# An antibody Fv against riboflavin kinase

The target is riboflavin kinase from Devosia riboflavina: MGIRLSGCVIHGDKRGRKLGFPTANLSIAPGVELPPDGVYSCIVWLPGQTTHHGATASVGNNPTFDDVKERRVEIYIHDFDGTLYGHELNICLLTRLRDMRRFSGLDDLTGQTERDVAQSRAMLAHHALTGLLP

The starting Fv, numbered sequentially along each chain: VH: QVQLVQSGAEVKKPGASVKVSCKASGYTFTDYWMNWMRQAPGQGLEWMGWINPDSGGTTYADKFQGRVTFTLDTSISTAYMELSRLRSDDTAVYYCAREGDYEGYFDYWGQGTLVTVSS VL: DVVMTQSPLSLPVTLGQPASISCRSSQSLLHRSGKTYLHWYLQKPGQSPQLLIYLGSNRASGVPDRFSGSGSGTDFTLKISRVEAEDVGVYYCMQALQWPYTFGQGTKLEIK

In silico complex, binder last:
């Protein structure tokens, strides 16, 4: 069932909050192999919880930092508006919704994000995910 | 007080590469996108792209795609722009600028870095 | 790419008089959120550009209220109600709705 990952939240949600999708950026340990780049429907367990939340994740494997080992996953947790900076999250990537693509501007980016979240919610509603543990 | 301090002027030959640094202070580096512009002598401004220091994601203007690379060193709050295969028409002042509130406006600019490309 | 066209390109003004700079975009800069992605900068002689107006009409921090921005859709205006010596420089409009972000050609304001 999906691809399990964990990581520390290294950034607050200020950027995503401005766009209407507060996101958490996860730092993934060096040497962990990430799945193909893309946008995924996923589930996430918040710190200390055994029940999950639905989420939409963006996986990039083309780092722009000097440390080529640093990999990041950006996650919008559905219906969640708290702060997780410095906390460890456990996630499970379920369905790959699309390839990464270039955007022509802000309207294109926000429109695509809205569609991705809607598709993620729909995919999660079709899965029997009750009782999954971190 | 927000400040962006760029590296010094460069003289390069055609075919070489240049890497310009932009050190940020006075704010949380990862909260704001960093943009790069250039201005040829006596000419207007041209946007080259942005880098998101939170995710490492980049967008390059098509004109520069394949020749420009933006990188970061978040431990010292510094952004870099590297332009390769330089031509004489790359002679310009290069600016870094912070993007305010993700709304595409540049509220703080570096002092500029003159790059001269001549044979 | 969105083409930004400024007029006039050269603007000599007498101290204390109003000035007006026009900027036209090749397509609408109105985003679905209701925001207009048009910004204005001033580049004083020998300096980096500085932000004057963002999102059509908002004055940046520290910008005097004699500067105002207006317009919608594709036609925008920057006004200076009373020109001062420190206003000399080149004024640029920029659109930020589409990538690449694009600038107007610049309007050089000079005191005559």
């Amino acid at each position: 069932m999906g691809i399990r990952l964990s990581g520390c939240v290294i950034h607050g949600d200020k950027r995503g909050r401005k766009l209407g999708f507060p996101t958490a950026n996860l730092s993934i340990a060096p040497g962990v192999e990430l799945p193909p780049d893309g946008v995924y429907s996923c589930i996430v367990w918040l710190p200390g919880q055994t029940t999950h939340h639905g989420a939409t994740a963006s996986v990039g494997n083309n780092p722009t930092f000097d440390d080529v080992k640093e990999r990041r996953v950006e996650i919008y947790i559905h219906d969640f508006d708290g702060t997780l900076y410095g906390h460890e999250l456990n996630i499970c990537l379920l369905t790959r919704l699309r390839d990464m693509r270039r955007f022509s501007g802000l309207d294109d980016l926000t429109g695509q994000t809205e569609r991705d979240v809607a598709q993620s919610r729909a995919m999660l509603a079709h899965h029997a995910l009750t009782g999954l543990l971190p | 007080q927000v400040q962006l301090v760029q590296s010094g002027a460069e003289v390069k030959k055609p075919g070489a590469s240049v890497k310009v640094s932009c050190k940020a202070s006075g704010y949380t580096f990862t909260d704001y996108w960093m943009n790069w512009m250039r201005q040829a002598p006596g000419q207007g401004l041209e946007w080259m792209g942005w880098i998101n220091p939170d995710s490492g994601g980049t967008t390059y203007a098509d004109k520069f795609q394949g020749r420009v690379t933006f990188t970061l060193d978040t431990s010292i709050s510094t952004a870099y722009m590297e332009l390769s295969r330089l031509r004489s028409d790359d002679t310009a002042v290069y600016y870094c600028a912070r993007e305010g509130d993700y709304e595409g406006y540049f509220d703080y600019w570096g002092q500029g870095t003159l790059v001269t490309v001549s044979s | 790419d969105v083409v930004m066209t400024q007029s006039p390109l050269s603007l000599p003004v007498t101290l204390g008089q109003p000035a007006s700079i026009s900027c036209r975009s090749s397509q609408s800069l109105l985003h679905r959120s209701g925001k207009t992605y048009l910004h204005w900068y001033l580049q004083k002689p020998g300096q980096s550009p500085q932000l004057l107006i963002y999102l059509g009409s908002n004055r940046a921090s520290g910008v005097p209220d004699r500067f105002s921005g207006s317009g919608s859709g594709t036609d925008f205006t920057l006004k200076i109600s009373r020109v001062e010596a420190e206003d000399v420089g080149v004024y640029y409009c920029m659109q930020a709705l589409q990538w690449p972000y694009t600038f107007g050609q610049g309007t050089k304001l000079e005191i005559k």

All structures and binding outcomes here are computed predictions, and none comes from an assay.

## The light-chain loops and their heavy-chain neighbors

Once heavy-chain W33Y and light-chain Q98R are introduced, the predicted interaction strengthens. Heavy-chain Tyr33 rests against target Arg15 as the tryptophan did, so a smaller ring still serves there. Light-chain Gln98 only grazes target Ser104 and Gly105, whereas the longer arginine hydrogen-bonds to Ser104. Either swap could be responsible, and both enter the baseline, the best design so far.

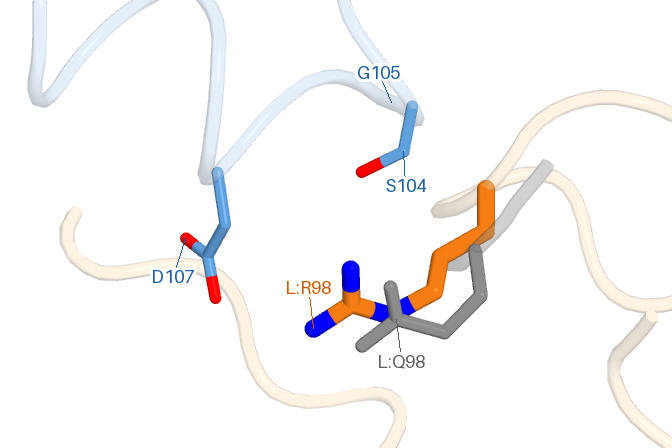
Light-chain Q98R beside target Ser104, Gly105 and Asp107, with the old side chain gray, the new one orange and target residues blue. Dashes in these pictures mark polar contacts in a single prediction; the discussion ignores those that don't recur across predictions.

Next comes heavy-chain G104D with light-chain S33Y/R98Q, and the computed verdict is a gain. Heavy-chain Asp104 forms a salt bridge with target Lys18, where glycine offered no side chain. Light-chain Tyr33, replacing a serine without lasting contacts, lies against target Leu19, Thr110 and Glu114 and hydrogen-bonds to the glutamate. Together these additions presumably outweigh the bond to target Ser104 lost with light-chain Arg98. All three swaps carry forward.

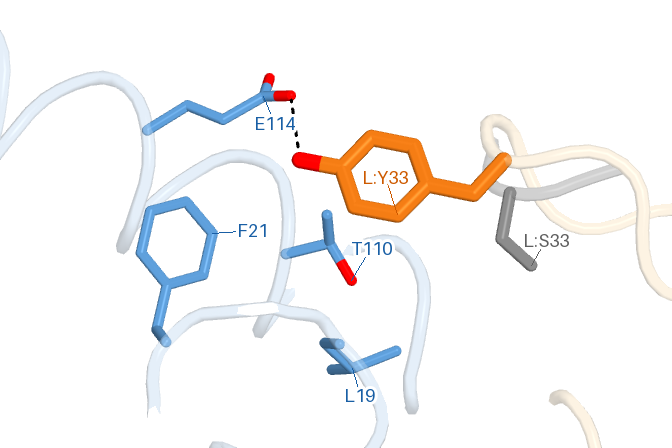
Light-chain S33Y with target Leu19, Phe21, Thr110 and Glu114.

## Heavy-chain CDR-H2 and target Asp13

What heavy-chain N52Y produces is essentially unaltered predicted binding. The asparagine brushes target Phe65, while the tyrosine leans on target Lys14 and hydrogen-bonds to its backbone. These new contacts bring no evident benefit, and the baseline stands.

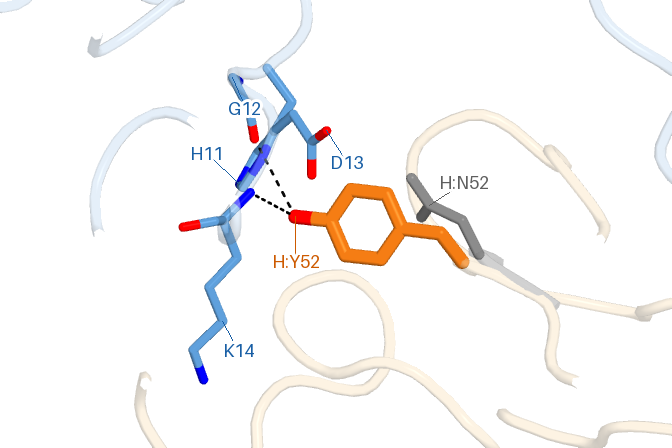
Heavy-chain N52Y with target His11, Gly12, Asp13 and Lys14.

In the heavy-chain N52R variant, modelled binding is slightly enhanced. Arginine lies along target Asp13 and forms salt bridges with both Asp13 and Glu74. Nearby, heavy-chain Thr30 gains a hydrogen bond to target His11. The benefit may be small because heavy-chain Asp54 now sits near the like-charged target Asp13, and light-chain Arg32 loses a salt bridge to target Asp107. The swap is kept.

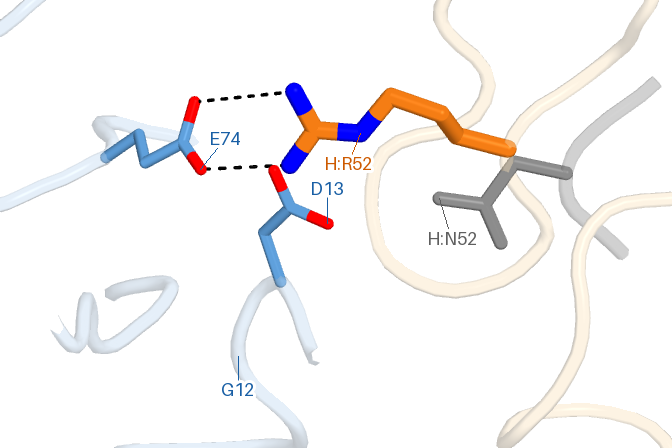
Heavy-chain N52R with target Gly12, Asp13 and Glu74.

## CDR-H2 and the light-chain loops around target Leu106

Heavy-chain R52N with light-chain L97Y seems strongly unfavorable to predicted binding. The reversion gives up the salt bridges to target Asp13 and Glu74. Light-chain Tyr97 keeps the backbone hydrogen bond to target Leu106 and adds contact with Asp107, but the binder shifts on the target. The larger ring may fit poorly, although its effect is not isolated. Neither swap is retained.

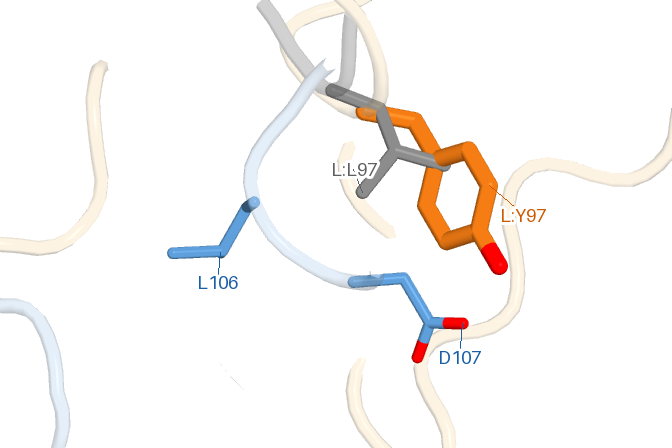
Light-chain L97Y with target Leu106 and Asp107.

Heavy-chain R52N/D104G with light-chain A96H, placed in the baseline, shifts computed binding unfavorably. The heavy chain loses the salt bridges of Arg52 and also that of Asp104, which in this baseline pairs with target Arg15. Light-chain His96 reaches target Leu106, which alanine did not steadily touch. Lost charge pairs or added bulk could account for the decline, and the variant is dropped.

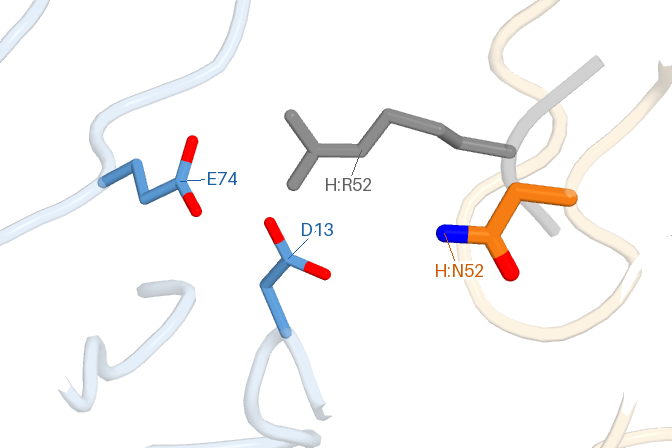
Heavy-chain R52N with target Asp13 and Glu74.

Once heavy-chain R52H and light-chain H31E/R32K are introduced, the predicted interaction weakens sharply. In the baseline, light-chain His31 and Arg32 hold the target helix at Leu106, Asp107, Thr110 and Glu114, while heavy-chain Arg52 pairs with two target acids. The variant cannot be placed reliably, so its contacts are unknown. Repulsion between light-chain Glu31 and target Asp107 is one possible cause. The baseline is unchanged.

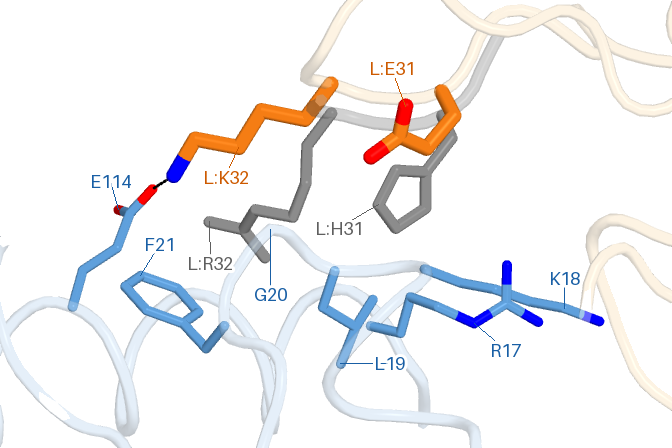
Light-chain H31E/R32K, with the old binder laid onto the new pose, beside target Arg17, Lys18, Leu19, Gly20, Phe21 and Glu114.

For heavy-chain R52N/P53A/S55E/D104G, the computed verdict is a slight gain. Heavy-chain Asn52, Ala53 and Gly104 make no lasting contact, and Glu55, like the serine before it, only skims target Asn25, Phe65 and Arg72. However, heavy-chain Asp101 and Glu103 both gain salt bridges to target Lys18, which may compensate for those surrendered. All four swaps carry forward, so heavy-chain Arg52 and Asp104 appear dispensable in this setting.

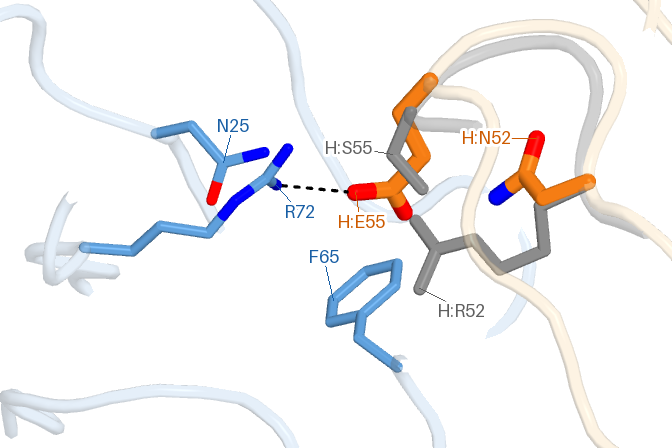
Heavy-chain R52N/S55E, with the old binder laid onto the new pose, beside target Asn25, Phe65 and Arg72.

What light-chain H31K produces is far weaker predicted binding. Histidine nestles against target Leu106, Asp107 and Thr110 and hydrogen-bonds to the threonine. Lysine makes a salt bridge with Asp107 but abandons the other two residues. The binder also shifts, and heavy-chain Asp101 loses its bridge to target Lys18. A compact polar ring apparently suits this site better than a flexible charge, and histidine stays.

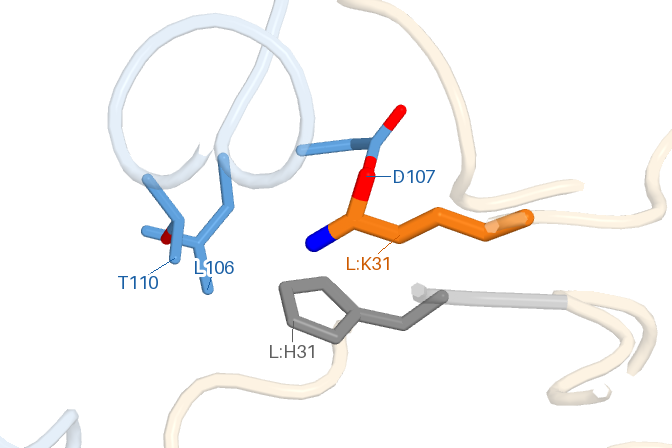
Light-chain H31K with target Leu106, Asp107 and Thr110.

## The interface rim and heavy-chain CDR-H3

In the variant with heavy-chain T30D and light-chain Q98Y, modelled binding is enhanced. Heavy-chain residue 30 trades a glancing contact with target Lys14 for one with His11. Light-chain Tyr98 loses the hydrogen bond that glutamine makes to target Ser104 in this baseline, while its neighbor Trp99 gains contact with target Leu109. That nonpolar contact may help, but the swapped residues' own contacts do not explain the gain. Both swaps join the baseline.

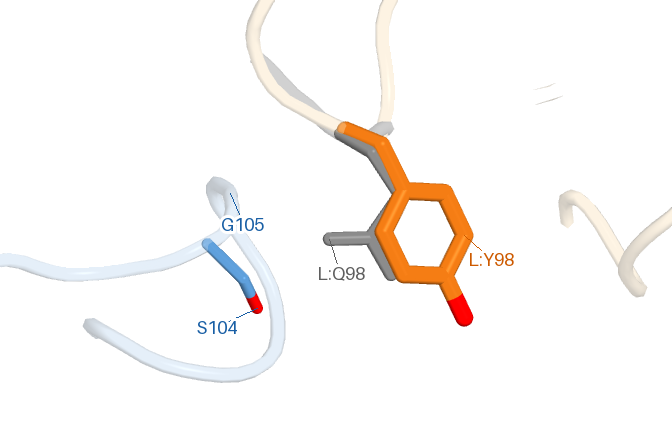
Light-chain Q98Y with target Ser104 and Gly105.

Heavy-chain D30T/A53P with light-chain G34D appears highly unfavorable to predicted binding. None of these positions does more than graze the target before or after, so contacts offer no explanation. Light-chain Gly34 may permit a CDR-L1 shape that aspartate disturbs. The variant is set aside.

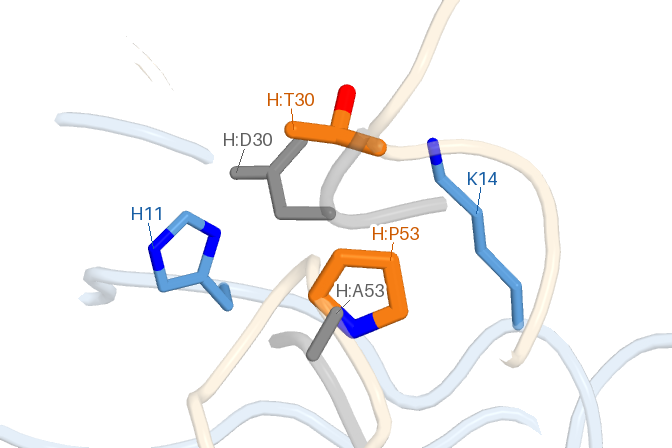
Heavy-chain D30T/A53P with target His11 and Lys14.

Heavy-chain D101Y, placed in the baseline, leaves computed binding about where it was. The salt bridge to target Lys18 gives way to a faint contact, while heavy-chain Tyr33 gains a hydrogen bond to target Asp13. Heavy-chain Glu103 also pairs with that lysine, which may make a second acid expendable. The baseline keeps its aspartate.

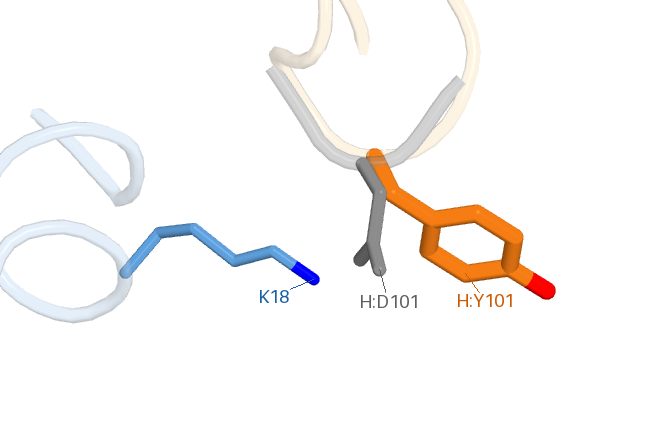
Heavy-chain D101Y with target Lys18.

Once heavy-chain D30T/A53P/T59Y is introduced, the predicted interaction weakens slightly. Heavy-chain Tyr59 settles against target Arg102, which threonine did not engage, while Thr30 and Pro53 make no stable contact. Any benefit from the ring seems too small to offset the two reversions, and the swaps are not kept.

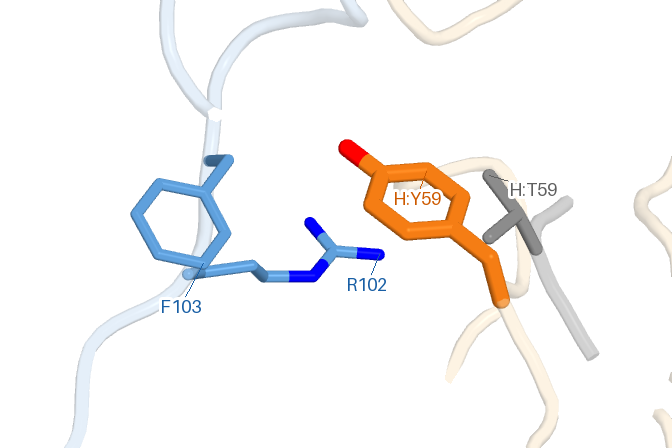
Heavy-chain T59Y with target Arg102 and Phe103.

## The light-chain loops and the heavy-chain edge

For heavy-chain E55Q with light-chain H31Y/Y33R, the computed verdict is a loss. Heavy-chain Glu55 by now forms a salt bridge with target Arg72. Glutamine replaces this with a backbone hydrogen bond and removes a like charge near target Asp13. Light-chain Tyr31 still hydrogen-bonds to target Thr110 but no longer lies against it, Arg33 loses the tyrosine's hold on target Thr110 and Glu114, and light-chain Arg32 loses contacts with target Asp107 and Gly111. A looser grip on the helix is a plausible cause, though no swap is isolated. The baseline stands.

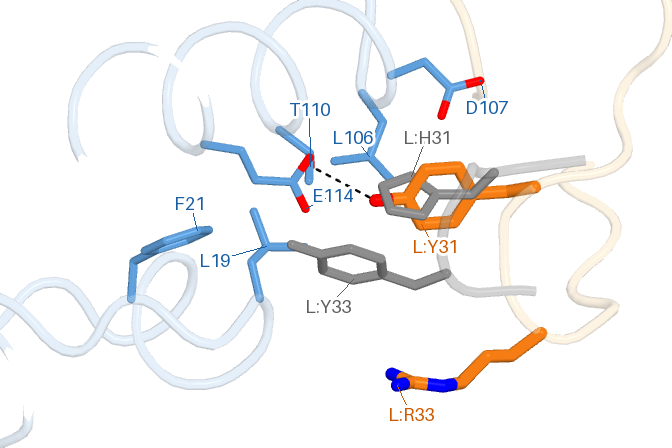
Light-chain H31Y/Y33R with target Leu19, Phe21, Leu106, Asp107, Thr110 and Glu114.

What heavy-chain D30T/A53P with light-chain A96T produces is slightly weaker predicted binding. None of the new residues steadily touches the target, and only the faint contact of heavy-chain Asp30 with target His11 disappears, which explains little. The variant is not kept. All three variants containing heavy-chain D30T/A53P decline, suggesting a small shared cost and pointing to light-chain G34D as the likely source of the much larger drop.

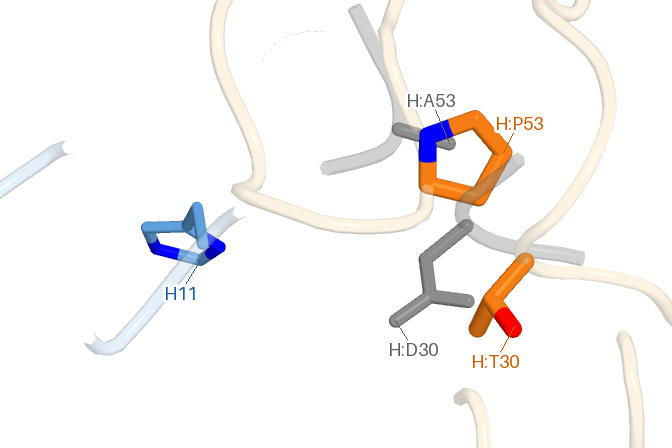
Heavy-chain D30T/A53P with target His11.

## The interface as a whole

The best design carries heavy-chain T30D/W33Y/P53A/S55E and light-chain S33Y/Q98Y. It is predicted to bind far better than the starting Fv, with a confidently modelled interface.

Its sequence: VH: QVQLVQSGAEVKKPGASVKVSCKASGYTFDDYYMNWMRQAPGQGLEWMGWINADEGGTTYADKFQGRVTFTLDTSISTAYMELSRLRSDDTAVYYCAREGDYEGYFDYWGQGTLVTVSS VL: DVVMTQSPLSLPVTLGQPASISCRSSQSLLHRYGKTYLHWYLQKPGQSPQLLIYLGSNRASGVPDRFSGSGSGTDFTLKISRVEAEDVGVYYCMQALYWPYTFGQGTKLEIK

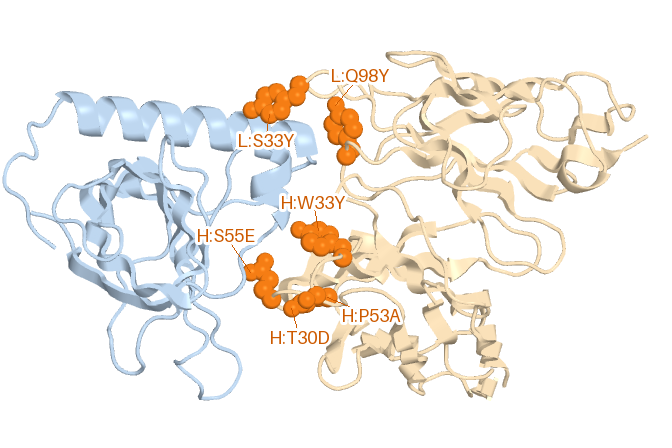
The final complex, with the target pale blue, the binder pale orange and side chains that differ from the start as orange spheres.

The predictions favor a close light-chain fit along the target helix from Leu106 to Glu114. Light-chain His31 and Tyr33 supply rings that both cover the helix and hydrogen-bond to it, and Arg32 between them pairs with target Asp107 and Glu114. Light-chain Leu97 and Trp99 make backbone hydrogen bonds to target Leu106 and Ser104, respectively, and the broad tryptophan also contacts target Arg15, Phe103 and Leu109.

On the heavy chain, the favored design meets basic target residues with acids: Asp31 for target Lys14, Glu55 for target Arg72, Asp62 for target Arg102, and Glu103 and the replaceable Asp101 for target Lys18. Heavy-chain Tyr33 and Tyr102 engage target Arg15. Heavy-chain Asp30 and Ala53 seem mildly preferred as a pair, despite scant contact.

The predictions argue against lysine at light-chain position 31. Less certainly, because these swaps come in combinations, they disfavor light-chain Glu31, Arg33, Asp34 and Tyr97. An extra ring contact or salt bridge seems to matter less to predicted binding than keeping the light-chain loops seated on the helix.